The target is the PTB domain of human epidermal growth factor receptor kinase substrate 8-like protein 1. The site spans several strands, part of a helix and nearby loops, one of which carries a tryptophan.

Target sequence: QYPVNHLVTFCLGEDDGVHTVEDASRKLAVMDSQGRVWAQEMLLRVSPDHVTLLDPASKEELESYPLGAIVRCDAVMPPGRSRSLLLLVCQEPERAQPDVHFFQGLRLGAELIREDIQGALHNYRSGRGE

The binder is a helical minibinder of 92 residues, with this starting sequence: GPTRAEAERNFYEALPEIHRELGVEYNPEDGEVMRAYRELAMAIARGDVPEIARLILEIARRLGVSVRALRKYANNNFEAFHAYGRELVAAQ

This is the structural model for those sequences.
Amino acid sequence: QYPVNHLVTFCLGEDDGVHTVEDASRKLAVMDSQGRVWAQEMLLRVSPDHVTLLDPASKEELESYPLGAIVRCDAVMPPGRSRSLLLLVCQEPERAQPDVHFFQGLRLGAELIREDIQGALHNYRSGRGE
Amino acid sequence: GPTRAEAERNFYEALPEIHRELGVEYNPEDGEVMRAYRELAMAIARGDVPEIARLILEIARRLGVSVRALRKYANNNFEAFHAYGRELVAAQ
């Protein structure tokens, strides 16, 4: 489990001016400058089939992303940040548009979390009978 | 900026829109939820991010909605929350 701050989630194609990951990074920087990034601490858990975000106090599940819905997992450094952020792009079947989630690692950096998720994605995709 | 009356009106008009976006009924007689929204407005006006996070969790749990969705729609109404929150803080 990784302590992280969830910073913001954008819906590509629905949120004003946000059509690409580059747009999302730029909007995050604008929101940062305006004091509108409402960081929330979570525990990020990587499992064989999901990435799950938990409330650190109660351990209640707040969000869960099936590995099959994760289309991109990167570490990025948007303008105005001195440390990389974890970027997840999720396209769930019931949703018309993908979501872009930005997280900040609190103890371990975004690159280590990215590597763990990428390993889980690799195993998941291999285990689907491929 | 807006008068206190305008800020109050804008704030209370934002809440049913947020509930519409969340897909849940808006109940202005739910005193606990309405209190929590006013406290959220004050936390936003103060820039108190930990308190914002706590209150969003509280409201989302009471409404049975996604924490992420509530945070998004409340943030989309930042100006309404901030303006009325400033009035509420000033009145304390």
């Amino acid at each position: 489990q990784y302590p992280v701050n969830h910073l913001v989630t954008f819906c590509l194609g629905e949120d004003d001016g946000v059509h690409t990951v580059e747009d999302a990074s730029r909007k995050l920087a604008v929101m940062d400058s305006q004091g509108r990034v409402w960081a929330q601490e979570m525990l990020l858990r990587v499992s064989p089939d999901h990435v799950t975000l938990l409330d650190p106090a109660s351990k209640e599940e707040l969000e869960s992303y099936p590995l099959g819905a994760i289309v991109r997992c990167d570490a990025v450094m948007p303008p105005g940040r001195s440390r990389s952020l974890l970027l997840l792009v999720c396209q769930e079947p019931e949703r018309a548009q993908p979501d872009v989630h930005f997280f900040q690692g609190l103890r371990l950096g975004a690159e280590l979390i990215r590597e763990d998720i990428q390993g889980a994605l690799h195993n998941y995709r291999s285990g689907r009978g491929e | 900026g807006p008068t206190r009356a305008e800020a109050e009106r804008n704030f209370y008009e934002a809440l049913p829109e947020i509930h519409r976006e969340l897909g849940v009924e808006y109940n202005p007689e739910d005193g606990e939820v309405m209190r929590a929204y006013r406290e959220l407005a004050m936390a936003i006006a103060r820039g108190d991010v930990p308190e914002i996070a706590r209150l969003i969790l509280e409201i989302a749990r009471r409404l049975g909605v996604s924490v992420r969705a509530l945070r998004k729609y409340a943030n989309n109404n930042f100006e309404a929350f901030h303006a009325y929150g400033r009035e509420l803080v000033a009145a304390q």

All structures and outcomes here are computed predictions, and none comes from an experiment. Each step changes the binder and is compared with the working design, the best so far, which at first is the starting sequence.

Step 1. Binder I52 rests against target W38, and K72 forms a salt bridge with target D15. What does I52->V + K72->N do?

Prediction: The variant scores far below the working design. V52 still meets W38, but N72 only grazes target T9, F10 and D15, and the salt bridge is gone. Either the smaller hydrophobic side chain or the lost charge could be responsible.

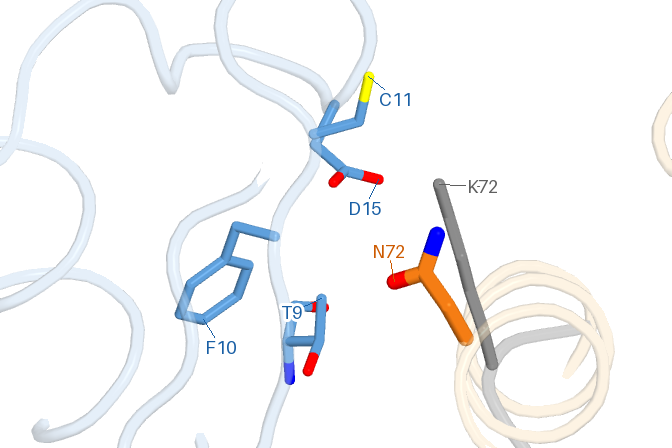
K72->N is shown with the old side chain in gray, the new one in orange, and target T9, F10, C11 and D15 in blue. Throughout, dashed lines are the polar contacts of just the one model drawn; some don't hold up in repeat predictions, and the text doesn't count them.

Step 2. Binder S66 hydrogen-bonds to target E63, while N75 hydrogen-bonds to target R36 and lies against W38. How does S66->K + N75->F fare?

Prediction: It comes out far behind. K66 hardly reaches E63, and F75 touches target M31, R36 and W38 without the hydrogen bonds. Added nonpolar contact seems a poor trade for these polar links.

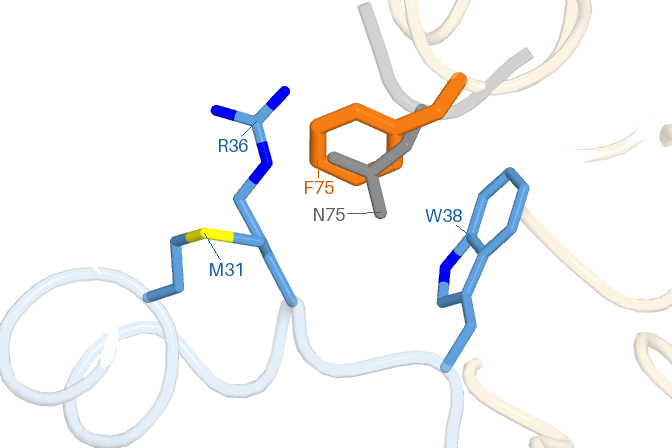
N75->F is shown with target M31, R36 and W38.

Step 3. Binder L57 only brushes target Q40 and L62. What follows from L57->K?

Prediction: This scores below the working design. K57 lies against Q40 and pairs with target D55, while binder R61 loses its links to target D55 and S58. The new salt bridge may simply displace an existing one.

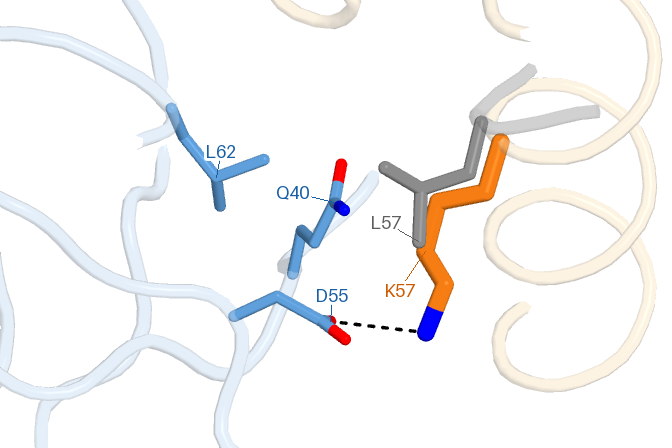
L57->K is shown with target Q40, D55 and L62.

Step 4. Binder A53 touches target Q40, and R71 hydrogen-bonds to target H6 and Q40 while leaning on W38. Where does A53->T + R71->Y land?

Prediction: It comes out ahead and becomes the working design. T53 touches both W38 and Q40. Y71 fits against target H6, L7 and W38 and hydrogen-bonds to the backbone of L7 and W38. Fuller packing around the tryptophan may help, though neither change can be credited alone.

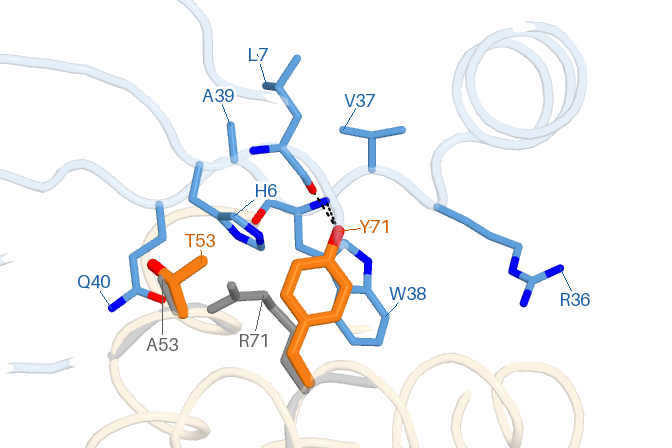
A53->T + R71->Y is shown with target H6, L7, R36, V37, W38, A39 and Q40.

Step 5. Binder V67 lightly contacts target Q40, L62 and E63, and A74 sits against target W38. What is the effect of V67->H + A74->Y?

Prediction: The pair scores far below the working design. The binder can no longer be placed reliably, so there are no contacts to interpret. Both side chains grow, which makes crowding a plausible cause.

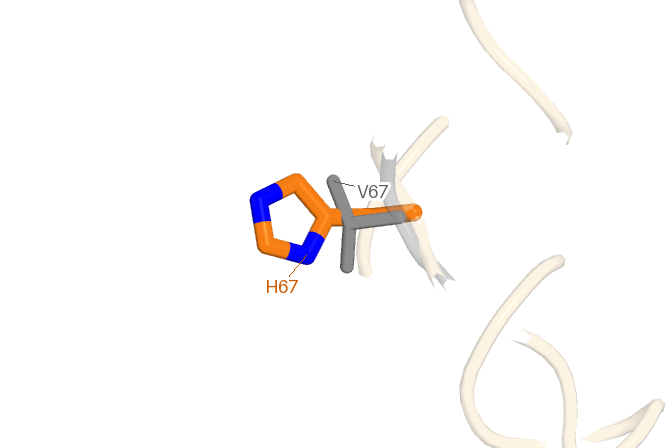
V67->H is shown with the old binder laid onto the new pose, and no target residue near enough to draw.

Step 6. Binder I52 lies against target W38. What does I52->V do by itself?

Prediction: It falls far behind, and the binding pose becomes uncertain. Valine is just one carbon smaller, so the fit here appears exacting. This change could also account for much of the loss in step 1.

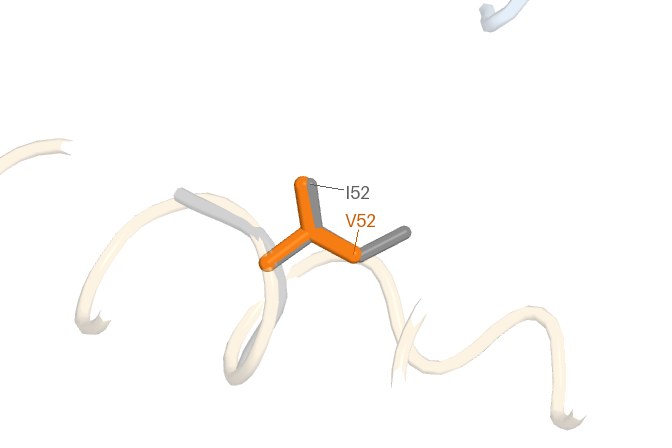
I52->V is shown with the old binder overlaid on the new pose, and no target residue within drawing range.

Step 7. Binder L57 skims target D55 and L62, while R61 forms salt bridges with target D55 and E60 and a hydrogen bond with S58. How does L57->K + R61->K compare?

Prediction: The variant scores below the working design. K57 again meets target Q40 and D55, but K61 keeps only a faint contact with E60. As in step 3, lysine at 57 apparently fails to replace what the arginine provided.

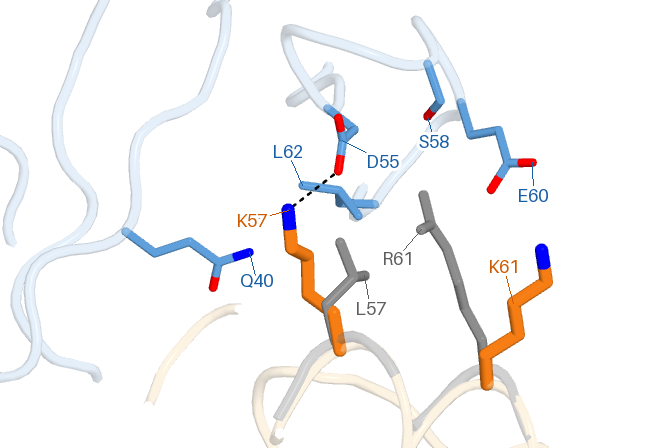
L57->K + R61->K is shown with target Q40, D55, S58, E60 and L62.

Step 8. Binder T53 touches target W38 and Q40. Binder R68 touches target T9 and pairs with E63, but sits near the target's positive R95. What happens with T53->A + R68->V?

Prediction: It scores above the working design, and both changes are carried forward. A53 keeps the Q40 contact, and V68 nestles against T9 and E63. Binder V67 now rests on target L62, and K72 moves from target E14 and D15 to T9 and D99. A compact, neutral residue at 68 probably eases repulsion and lets its helix settle against the strands.

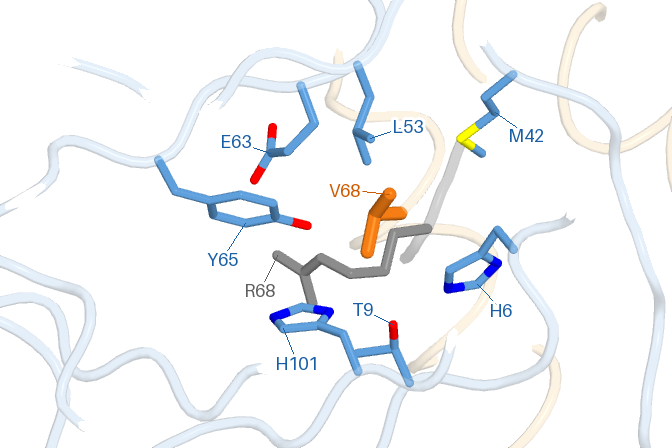
R68->V is shown with target H6, T9, M42, L53, E63, Y65 and H101.

Step 9. Binder Y71 now contacts target H6, V8 and W38 and hydrogen-bonds to the target backbone at L7, R36 and W38. What does Y71->R bring?

Prediction: Arginine comes out slightly ahead and is kept. It hydrogen-bonds to the backbone of target H6, L7 and W38 and to the side chains of H6 and Q40. This network is richer than the one it made at the start, perhaps because V68 lets the helix sit differently.

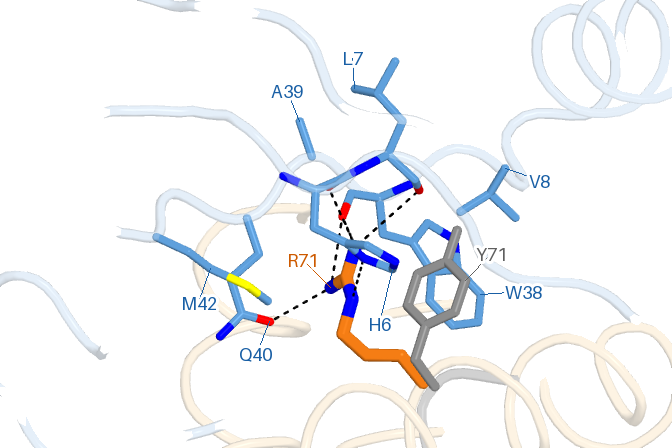
Y71->R is shown with target H6, L7, V8, W38, A39, Q40 and M42.

Step 10. Binder F78 lies across target R36 and W38. How does F78->D fare?

Prediction: It scores slightly below the working design. D78 keeps both contacts and adds a salt bridge to R36, but binder R86 now sits near that same positive residue, and binder V49 leaves W38. The charge pair seems not quite to repay the loss of the ring.

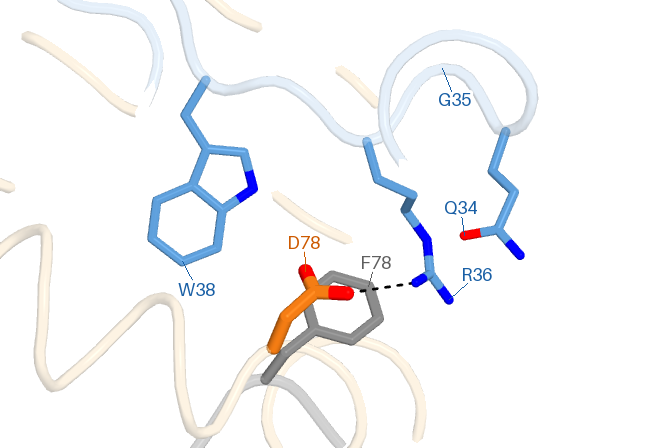
F78->D is shown with target Q34, G35, R36 and W38.

Step 11. Binder S66, in a loop, hydrogen-bonds to target E63. What comes of S66->M?

Prediction: The two designs score about level, and S66 stays. M66 stretches along target E61, L62 and E63, so new packing may roughly offset the lost hydrogen bond.

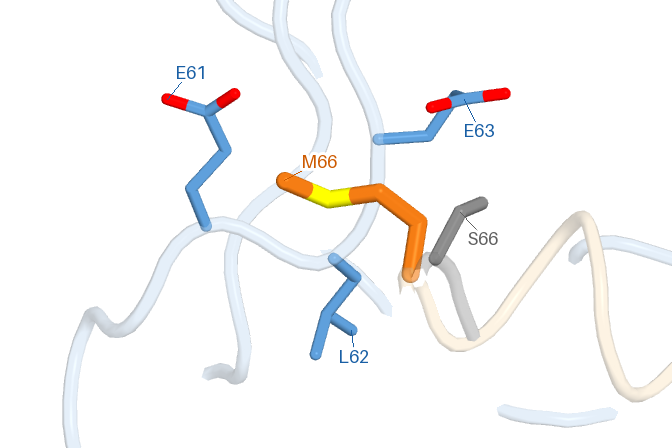
S66->M is shown with target E61, L62 and E63.

Step 12. Binder R61 pairs with target E60, and R71 hydrogen-bonds to target H6, L7, W38 and Q40. Where does R61->D + R71->W land?

Prediction: It is roughly a tie, and the working design stands. D61 makes no lasting contact with the target. W71 covers target H6, L7, V8, T9 and W38 and keeps a hydrogen bond to the W38 backbone. A broad ring can apparently stand in for much of the arginine's network.

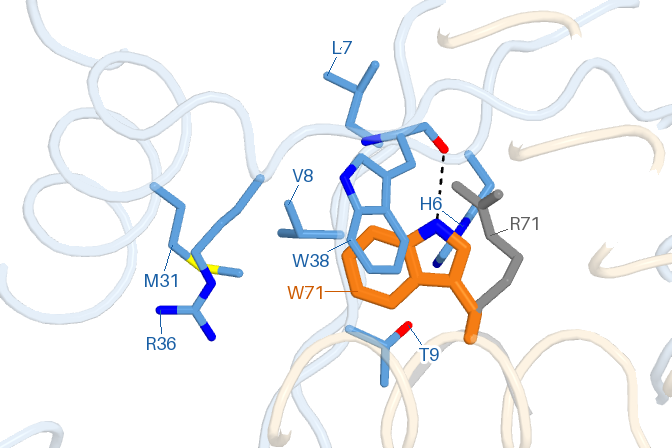
R71->W is shown with target H6, L7, V8, T9, M31, R36 and W38.

Step 13. Binder I52 touches target W38, while V67 rests on target L62 and shares a backbone hydrogen bond with it. What does I52->G + V67->W do?

Prediction: The variant comes out far behind, with no dependable pose. Glycine removes a side chain that was sensitive to trimming in step 6, and tryptophan may be too large beside the target strand. Their effects cannot be separated.

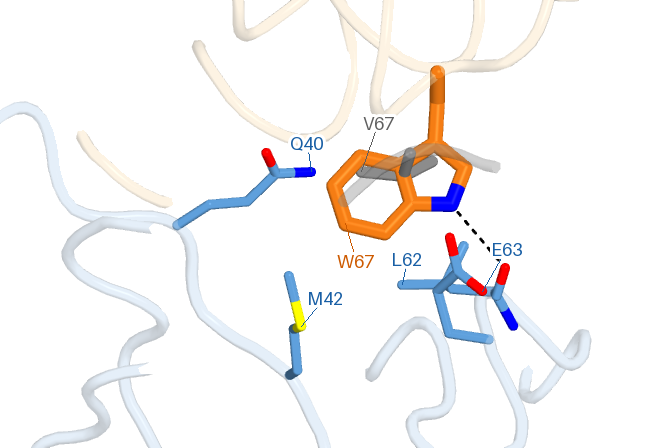
V67->W is shown with target Q40, M42, L62 and E63.

Step 14. Binder G1 has no regular partner on the target, and A74 sits against target W38. How does G1->P + A74->V compare?

Prediction: It scores about the same, and neither change is kept. P1 likewise stays out of the interface, and V74 still meets W38, suggesting room for a modestly larger side chain.

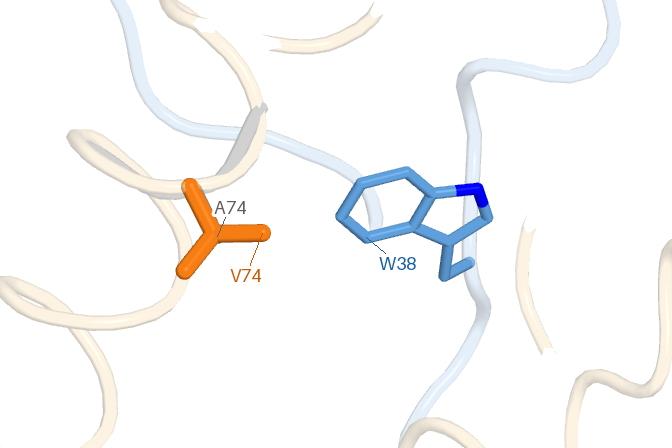
A74->V is shown with target W38.

Step 15. Binder K72 touches target T9 and forms a salt bridge with D99, near the target's R95. Binder A74 adjoins target W38. What follows from K72->Q + A74->F?

Prediction: This pair scores far below the working design. Q72 retains only T9, F74 scarcely meets W38, and binder V67 loses its backbone bond to target L62. As in step 5, a ring at 74 may push the binder out of place, though the lost salt bridge could also matter.

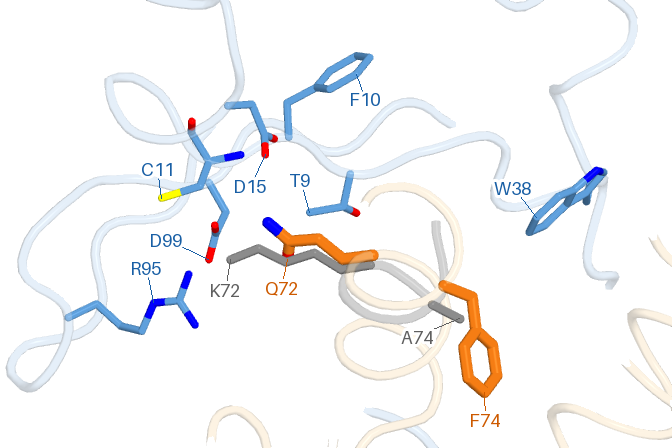
K72->Q + A74->F is shown with target T9, F10, C11, D15, W38, R95 and D99.

Step 16. Binder I52 contacts target W38, and K72 pairs with target D99. What is the effect of I52->M + K72->E?

Prediction: It comes out behind. M52 still touches W38, but binder I44 no longer does. E72 keeps a contact with target T9 while placing a negative charge beside D99. Repulsion and disturbed packing are both plausible costs.

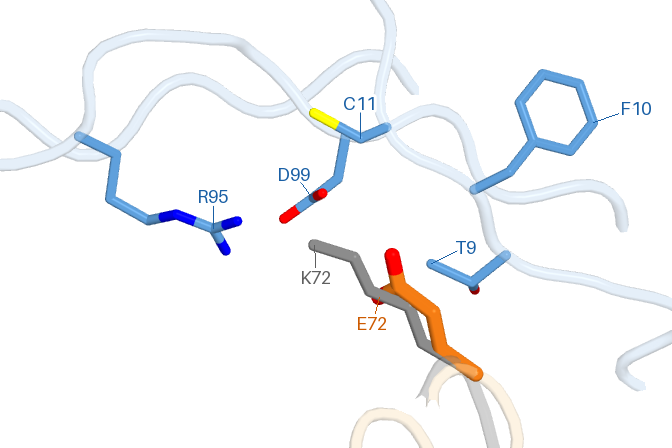
K72->E is shown with target T9, F10, C11, R95 and D99.

Step 17. Binder I52 and N75 both touch target W38, and N75 also hydrogen-bonds to the backbone and side chain of target R36. How does I52->M + N75->Q fare?

Prediction: The variant falls far behind. Both new residues meet W38, but Q75 gives up R36 and bonds to the backbone of target L7. Since step 16 shares M52 and loses less, the longer amide probably adds a cost of its own.

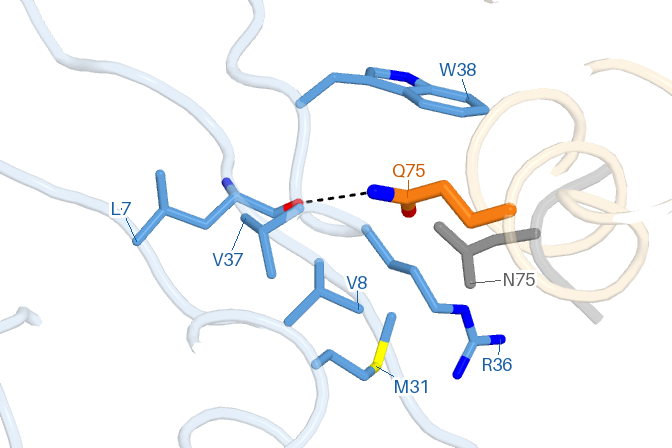
N75->Q is shown with target L7, V8, M31, R36, V37 and W38.

Step 18. Binder A53 touches target Q40, and N75 engages target R36 and W38. What happens with A53->Y + N75->F?

Prediction: It scores far below the working design. Y53 keeps Q40 and hydrogen-bonds to target D55, while F75 lies on target V8 and W38 without bonding to R36. Losing those bonds is a likely cause, as in steps 2 and 17, although bulk at 53 may contribute.

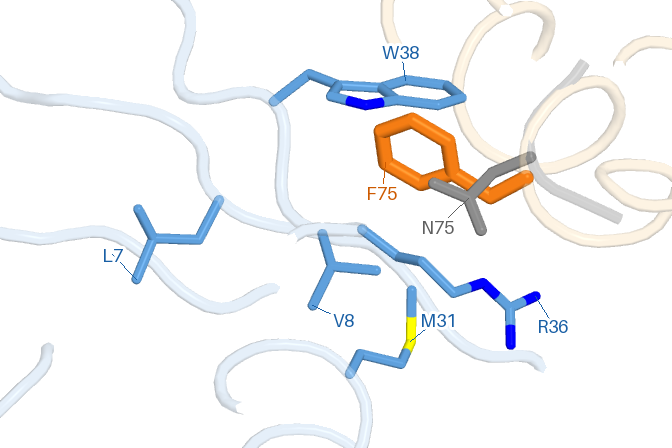
N75->F is shown with target L7, V8, M31, R36 and W38.

The best design overall is the one from step 9: GPTRAEAERNFYEALPEIHRELGVEYNPEDGEVMRAYRELAMAIARGDVPEIARLILEIARRLGVSVVALRKYANNNFEAFHAYGRELVAAQ

It scores far above the start, and its interface is predicted with confidence. Positions 53 and 71 have returned to their starting residues, so the whole net gain belongs to R68->V.

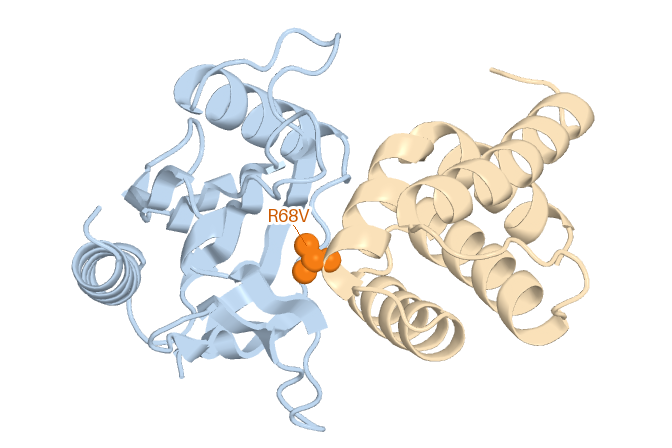
The final complex is shown with the target in pale blue, the binder in pale orange and the R68->V side chain as orange spheres.

The predictions favor a binder that surrounds target W38 with closely fitted nonpolar side chains, here I44, V49, I52, A74 and F78. Isoleucine is preferred at 52, where even valine is very costly. Position 74 accepts alanine or valine, while both variants with a ring there fall far behind. Beside this cluster, the favored designs keep asparagine at 75 to hydrogen-bond with target R36, although it is only ever replaced alongside another change.

Along the target's strands, the clearest preference is for compact, neutral valine over arginine at binder position 68. Binder V67 bonds to the backbone of target L62, and K72 complements target D99. Position 71 suits a large side chain that can also hydrogen-bond to the target backbone, with arginine slightly ahead of tyrosine, and position 66 takes serine or methionine. The predictions argue against lysine at 57 and, less directly, against bulk at 67 or a negative charge at 72. They give no reward here for a new salt bridge that comes at the expense of existing contacts.